The target is a Planctomycetota protein annotated as 4-oxalocrotonate, or possibly one domain of it.

Target sequence: MPLVRISMREGRPPAAVTAIGDAVHRALVEAAKAPADGKFQIVTEHGPDGLVHPPSYMGVPKSDAFVVVQITMNAGRTVEVKRALYAKIAELLEKDAGVRPGDVIISLVEVPQENWSWGGGEMTYVK

Starting minibinder sequence: SDDDEEITIETIKRRFREFKRAFREAARRRDVEAARRLLRAFLRYLNRAAAELPDDPGALALIYEFWQDAHAMYRKFRESIRRQ

This is the structural model for those sequences.
């Protein structure tokens, strides 16, 4: 079950913010076999001083419309699944939310199953 | 107060010009608080414009452009202060 953090600058219309979250979730379902009913998202709209970026990084320009997507998920997916996931996130964010692909920053954090508690203070995946 | 002004592509463009002028005056004075307030007020106006023109793709594209430009103006202003 992925936990997603999405960071962007404040002031997008609420429908556009919703479209961004939905695009990321759909990409996880389609490319990484995440459960369709397992949408866990922390969406943060930062004040004007809350997000900092260089003008470009690794040859890719960044604008003030950039979006940071951090995904925590269980380890075990292949490099090919991860490559497809990053491509699908960028594709759907452009198609559904108008975010330029160069403005999509993705960080994947893989964790072992014991690193989750989904409630009750239980180590949910480990008996 | 022009809060009940009808929102059109032309009033959005006018409000952006007014924002830019006021913002540049605040930036010349190095008034960070005023610049931040002007930015946030303009962003609220853009959200109202998007809500009143939800099915106008030209208006929505312009709103997104101005949103980006306004944030870029603020970022560049803050960078110029850090160089001082």
């Amino acid at each position: 079950m992925p936990l997603v953090r999405i960071s962007m600058r404040e002031g997008r219309p609420p429908a556009a913010v919703t479209a961004i979250g939905d695009a990321v979730h759909r990409a996880l379902v389609e490319a990484a076999k995440a459960p369709a009913d397992g949408k866990f998202q922390i969406v943060t709209e930062h004040g004007p001083d809350g997000l900092v970026h260089p003008p470009s990084y690794m040859g890719v320009p960044k604008s003030d419309a950039f979006v940071v997507v951090q995904i925590t998920m269980n380890a075990g997916r292949t490099v090919e699944v991860k490559r497809a996931l990053y491509a699908k996130i960028a594709e759907l964010l452009e198609k559904d939310a108008g975010v330029r692909p160069g403005d999509v920053i993705i960080s994947l954090v893989e964790v072992p199953q014991e690193n989750w508690s989904w409630g009750g203070g239980e180590m949910t995946y480990v008996k | 107060s022009d809060d009940d002004e009808e929102i059109t592509i032309e009033t959005i463009k006018r409000r952006f010009r007014e924002f830019k002028r006021a913002f540049r005056e605040a930036a010349r004075r190095r008034d960070v608080e005023a610049a931040r307030r002007l930015l946030r007020a303009f962003l609220r106006y853009l959200n109202r414009a998007a809500a009143e023109l939800p099915d106008d793709p030209g208006a929505l594209a312009l709103i997104y452009e101005f949103w980006q430009d306004a944030h870029a103006m603020y970022r560049k202003f803050r960078e110029s202060i850090r160089r001082q």

All structures and binding changes here are computational predictions, not observations.

Q: Our template, the best design so far, is the starting binder. Suppose it acquires W to Y at position 67 and H to N at position 71, in helix 3. W67 packs against target R9, G11, R12 and A65, H71 against target R9 and D64, and both hydrogen-bond to the target's E10 backbone. Which way does binding move?

A: Downward, by prediction. The variant has no reliable pose, and we cannot tell which change is responsible.

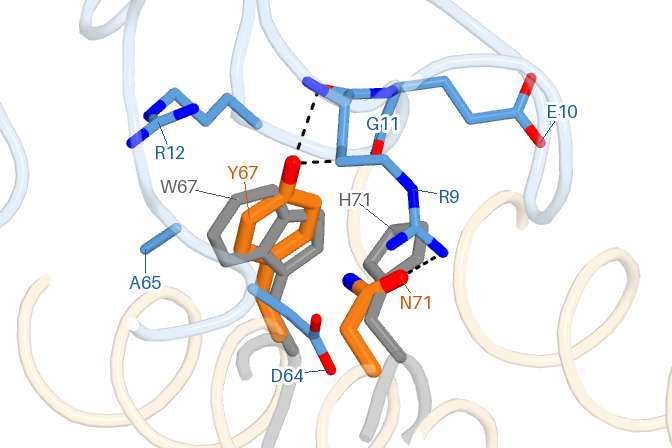
W to Y at 67 and H to N at 71 near target R9 to R12, with old side chains gray, new ones orange and target residues blue. Dashes in these pictures mark polar contacts in a single prediction; only those that persist from model to model count as bonds in the text.

Q: In helix 2, R40 lies against target E10 and forms a salt bridge with it. Does R to H at position 40 at least match the template?

A: No, predicted binding falls short, with no dependable placement. Histidine, shorter and mostly neutral, probably cannot sustain the salt bridge.

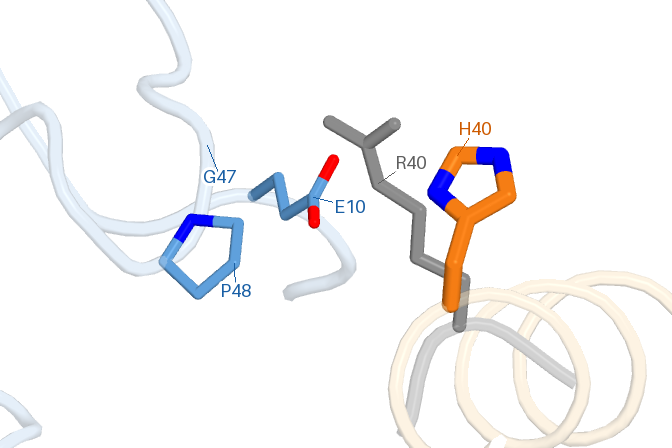
R to H at 40, with target E10, G47 and P48.

Q: Take H to L at position 71 alone, replacing the ring that touches target R9, D64 and the E10 backbone. Which binds more strongly, variant or template?

A: The template is predicted to. The variant's pose is uncertain, perhaps because leucine's side chain cannot hydrogen-bond.

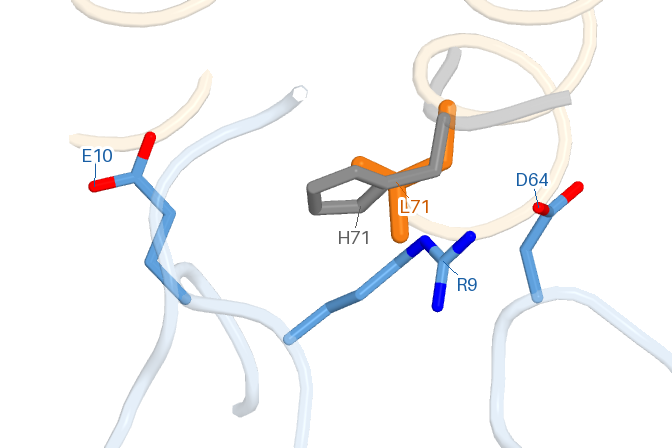
H to L at 71, with target R9, E10 and D64.

Q: What about L to T at position 43 with R to Y at position 78? L43 rests on target E10 and G11, while R78 forms a salt bridge with target D49. Worth it?

A: Probably not; binding is predicted to fall sharply, and no convincing complex emerges. Reduced packing, the lost charge or both could be responsible.

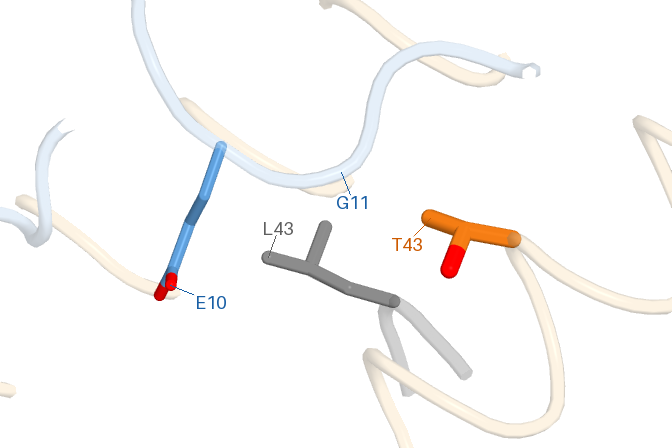
L to T at 43, with target E10 and G11.

Q: Imagine R to K at position 36 with W to H at position 67. R36 pairs with target D49, and W67 covers target R9, G11, R12 and A65 while bonding to the E10 backbone. Where does binding go?

A: Upward, the model predicts, so this becomes the template. K36 keeps the salt bridge and adds packing on target P48. H67 keeps the backbone bond and the contacts with G11 and R12.

Nearby, binder Q68 gains a hydrogen bond to target S63, and binder Y64 trades its bond to target R12 for packing on A16. Binder H71 loses its packing on target D64, and binder A72 its backbone bond to that residue. The smaller ring may let the helix settle differently, but neither change can be credited alone.

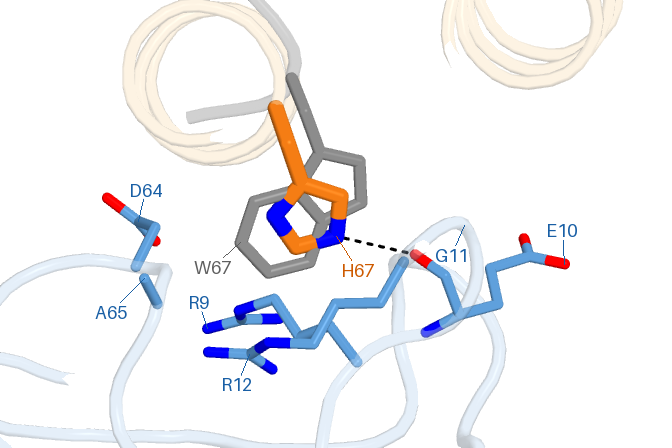
W to H at 67, with target R9 to R12, D64 and A65.

Q: Binder Q68 now hydrogen-bonds to target S63 and packs on S63 and A65. Can Q to N at position 68 hold the template's level?

A: No, it is predicted to fall far short, and its pose is unresolved. The same amide, one carbon shorter, may fail to reach S63.

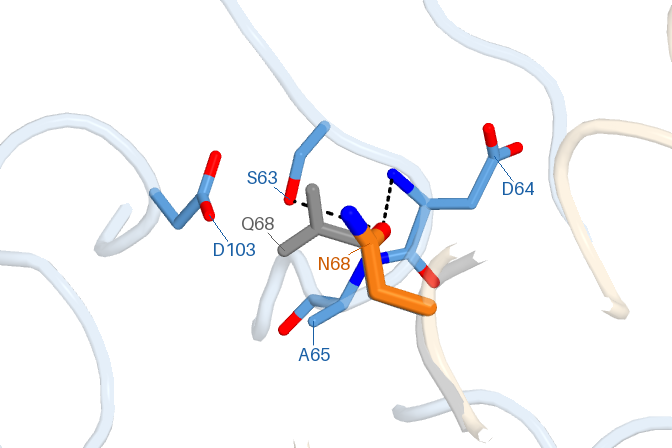
Q to N at 68, with target S63, D64 and A65.

Q: In helix 2, N47 only grazes the target from G11 to P14. Rank N to Q at position 47 against the template: which binds more strongly?

A: The variant is predicted to, and we carry it forward. Q47 packs on target G11 and hydrogen-bonds to the R12 backbone. The extra carbon plausibly brings the amide within reach of this loop.

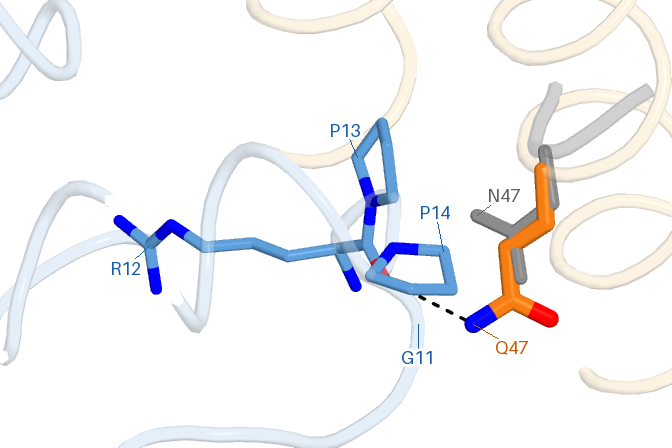
N to Q at 47, with target G11 to P14.

Q: Binder H67 sits on target G11 and R12 and bonds to the E10 backbone. Is H to N at position 67 worth making?

A: Probably not; a large loss of binding is predicted. N67 bonds to the target's G11 backbone instead, and the ring's packing disappears. Binder I63 also loses contact with target P13, binder Y64 with target G98, and binder Q68 loses its bond to target S63. A small amide seems unable to seat the helix as histidine does.

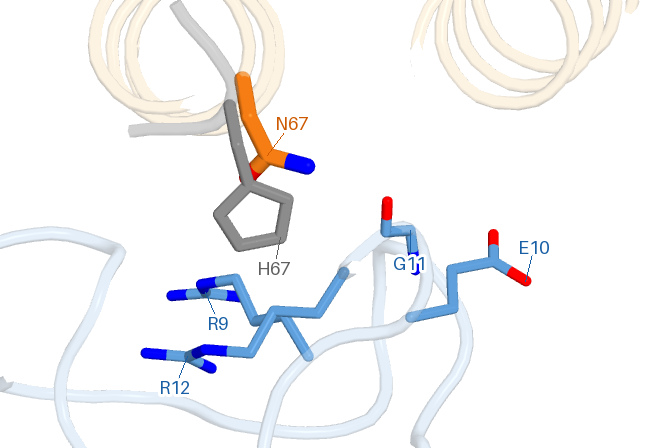
H to N at 67, with target R9 to R12.

Q: Binder L39 rests on target P48, and binder I63 on target P13. With L to W at position 39 and I to F at position 63, what happens to binding?

A: It drops steeply in the prediction, with no trustworthy pose. Either larger ring might crowd its proline partner.

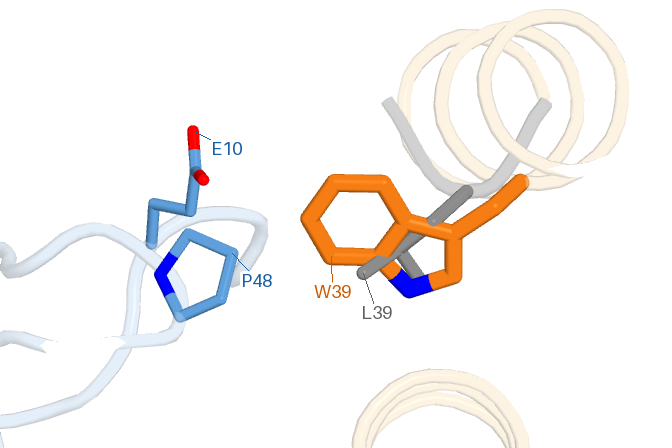
L to W at 39, with target E10 and P48.

Q: In helix 3, R75 packs on target H53 and D64 and forms a salt bridge with D64. Does R to L at position 75 keep up with the template?

A: No, predicted binding is far weaker, and the binder cannot be placed with confidence. Leucine probably leaves the aspartate without a charged partner.

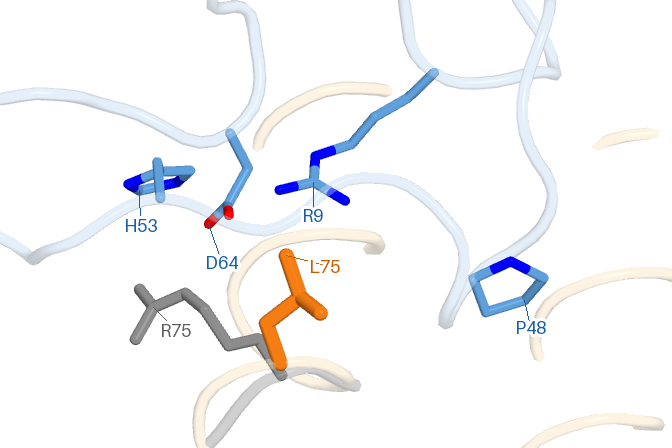
R to L at 75, with target R9, P48, H53 and D64.

Q: Binder Y64 lies against target P13, A16 and G98. Make Y to L at position 64: which version binds more strongly?

A: The variant comes out ahead in the prediction and becomes the template. Yet L64 only brushes target R12, P13, A16 and A97, so the contacts do not explain the gain.

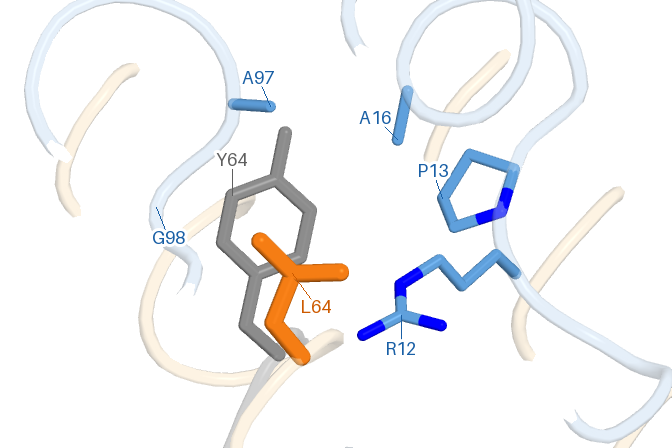
Y to L at 64, with target R12, P13, A16, A97 and G98.

Q: Consider L to P at position 43 with R to F at position 75. L43 packs on target E10 and G11; R75 touches target H53 and pairs with D64, close to the positive R9. Worth it?

A: Probably not; binding is expected to fall sharply, and no clear pose appears. Proline tends to disrupt helices and phenylalanine cannot form a salt bridge, so both are suspects.

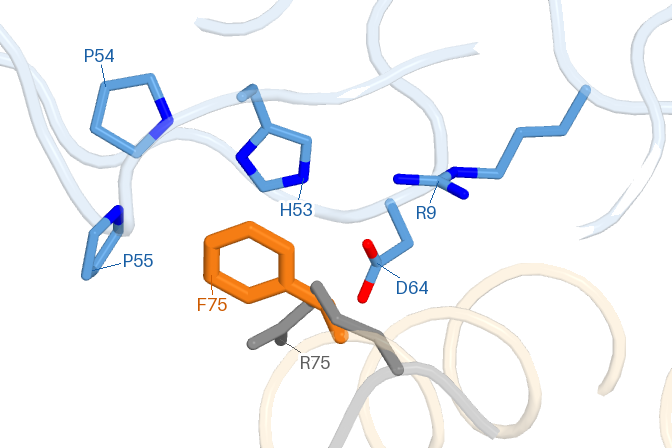
R to F at 75, with target R9, H53 and D64.

Q: Binder A72 packs on target D64. If the template acquires A to Y at position 72, which way does binding move?

A: Probably nowhere; the prediction stays about flat, and we keep alanine. Y72 still packs on D64 and finds no new partner, which suggests spare room here.

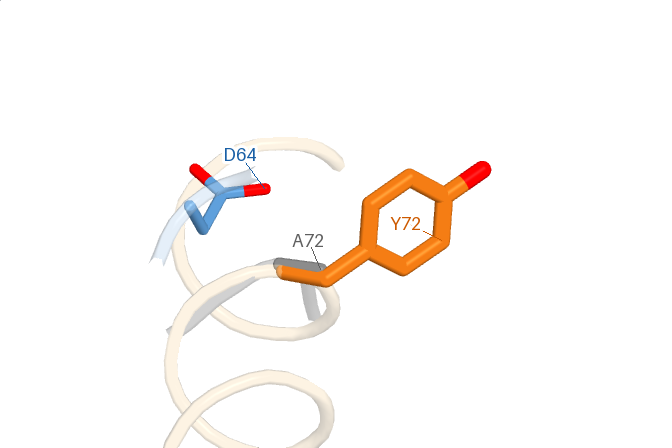
A to Y at 72, with target D64.

Q: Next come L to I at position 64 and H to Q at position 71. L64 skims the target around P13 and A16; H71 touches target R9 and D64 and bonds to the E10 backbone. Does this variant meet the template's standard?

A: No, it is predicted to miss widely, without a credible pose. Glutamine lacks the ring and isoleucine favors helices less than leucine, but their effects cannot be separated.

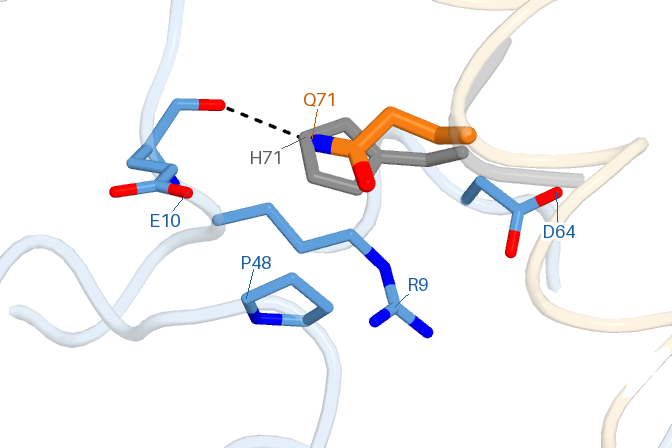
H to Q at 71, with target R9, E10, P48 and D64.

Q: Return to H to L at position 71, now on the current template, where H71 has those same contacts. Which binds more strongly?

A: The template, by a wide predicted margin. This time we have a pose: L71 still packs on target R9 and D64, but the E10 backbone bond is gone, and binder A72 loses contact with target D64. Packing alone appears insufficient here.

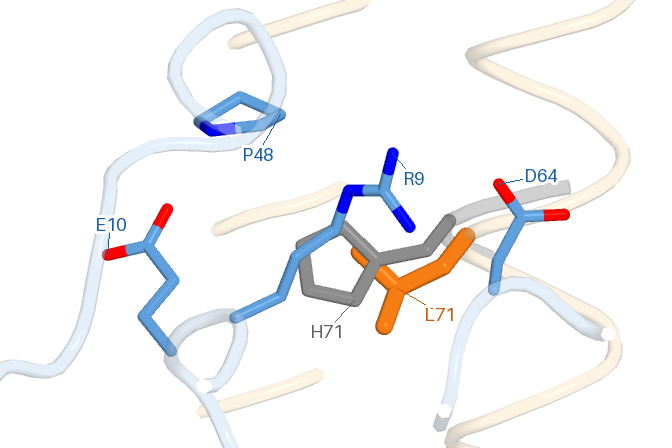
H to L at 71, with target R9, E10, P48 and D64.

Q: How about R to Y at position 75, replacing the arginine that lies on target H53 and pairs with D64? Worth it?

A: Probably not; binding is predicted to fall. Y75 packs on both residues and hydrogen-bonds to the target's H53 backbone, but the salt bridge is lost, as is binder K36's packing on target P48. The new bond may partly compensate for the missing charge.

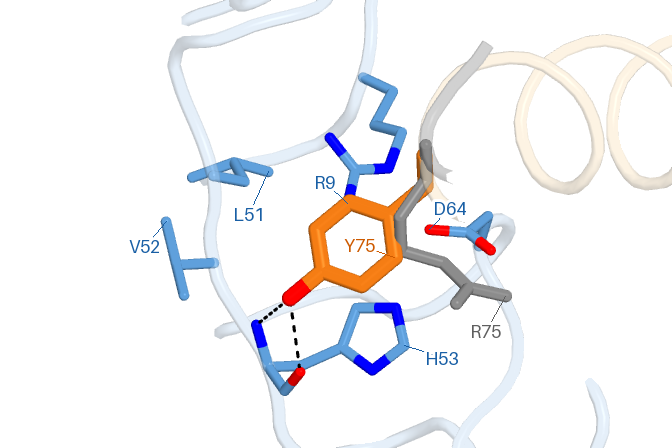
R to Y at 75, with target R9, H53 and D64.

Q: Suppose we make H to Y at position 71 and A to T at position 72. Both old residues touch target D64, and H71 also contacts target R9 and the E10 backbone. Where does binding go?

A: Downward, according to the model. Y71 keeps the backbone bond and packs on target R9, E10 and P48, while T72 hydrogen-bonds to target D64. However, binder K36 loses its packing on target P48, and binder R40 and L43 lose theirs on target E10. The larger ring may push helix 2 away, though threonine could contribute.

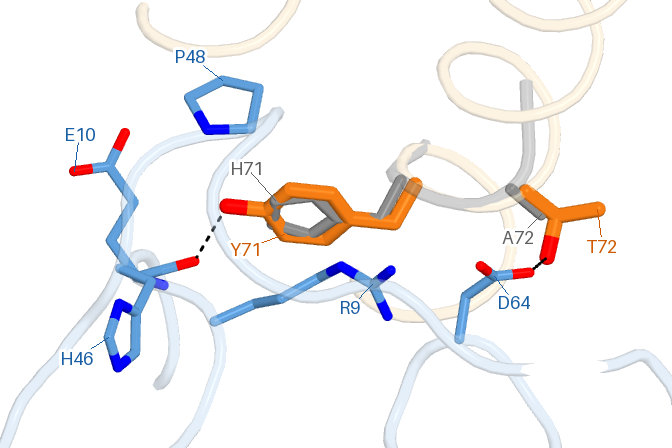
H to Y at 71 and A to T at 72, with target R9, E10, P48 and D64.

The best design carries R to K at position 36, N to Q at 47, Y to L at 64 and W to H at 67. It has a confidently modelled interface and is predicted to bind far better than the start.

Final sequence: SDDDEEITIETIKRRFREFKRAFREAARRRDVEAAKRLLRAFLRYLQRAAAELPDDPGALALILEFHQDAHAMYRKFRESIRRQ

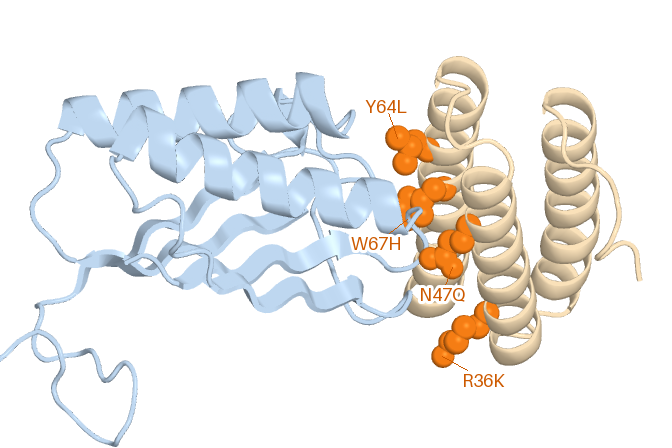
The final complex, with the target pale blue, the binder pale orange and the changed side chains as orange spheres.

So what does this target want? The predictions favor side chains that hydrogen-bond to its backbone from E10 to R12 while packing against it: histidines at binder positions 67 and 71, and glutamine at 47. Glutamine at 68 reaches target S63. They also favor positive partners for the target's acids, with binder R40 meeting E10, binder R75 meeting D64, and binder K36 and R78 meeting D49, although 36 and 78 are never changed alone.

Binder L39, L43, A50 and I63 supply nonpolar packing, and binder Y74 lies on target P48 and bonds to D49. Leucine is preferred to tyrosine at binder position 64, while 72 accepts alanine or tyrosine. The predictions argue against shortening the side chains at 67 or 68 to asparagine, removing the charge at 40 or 75, or replacing H71. Paired changes also counsel caution over large rings at 39 and 63, and over threonine or proline at 43.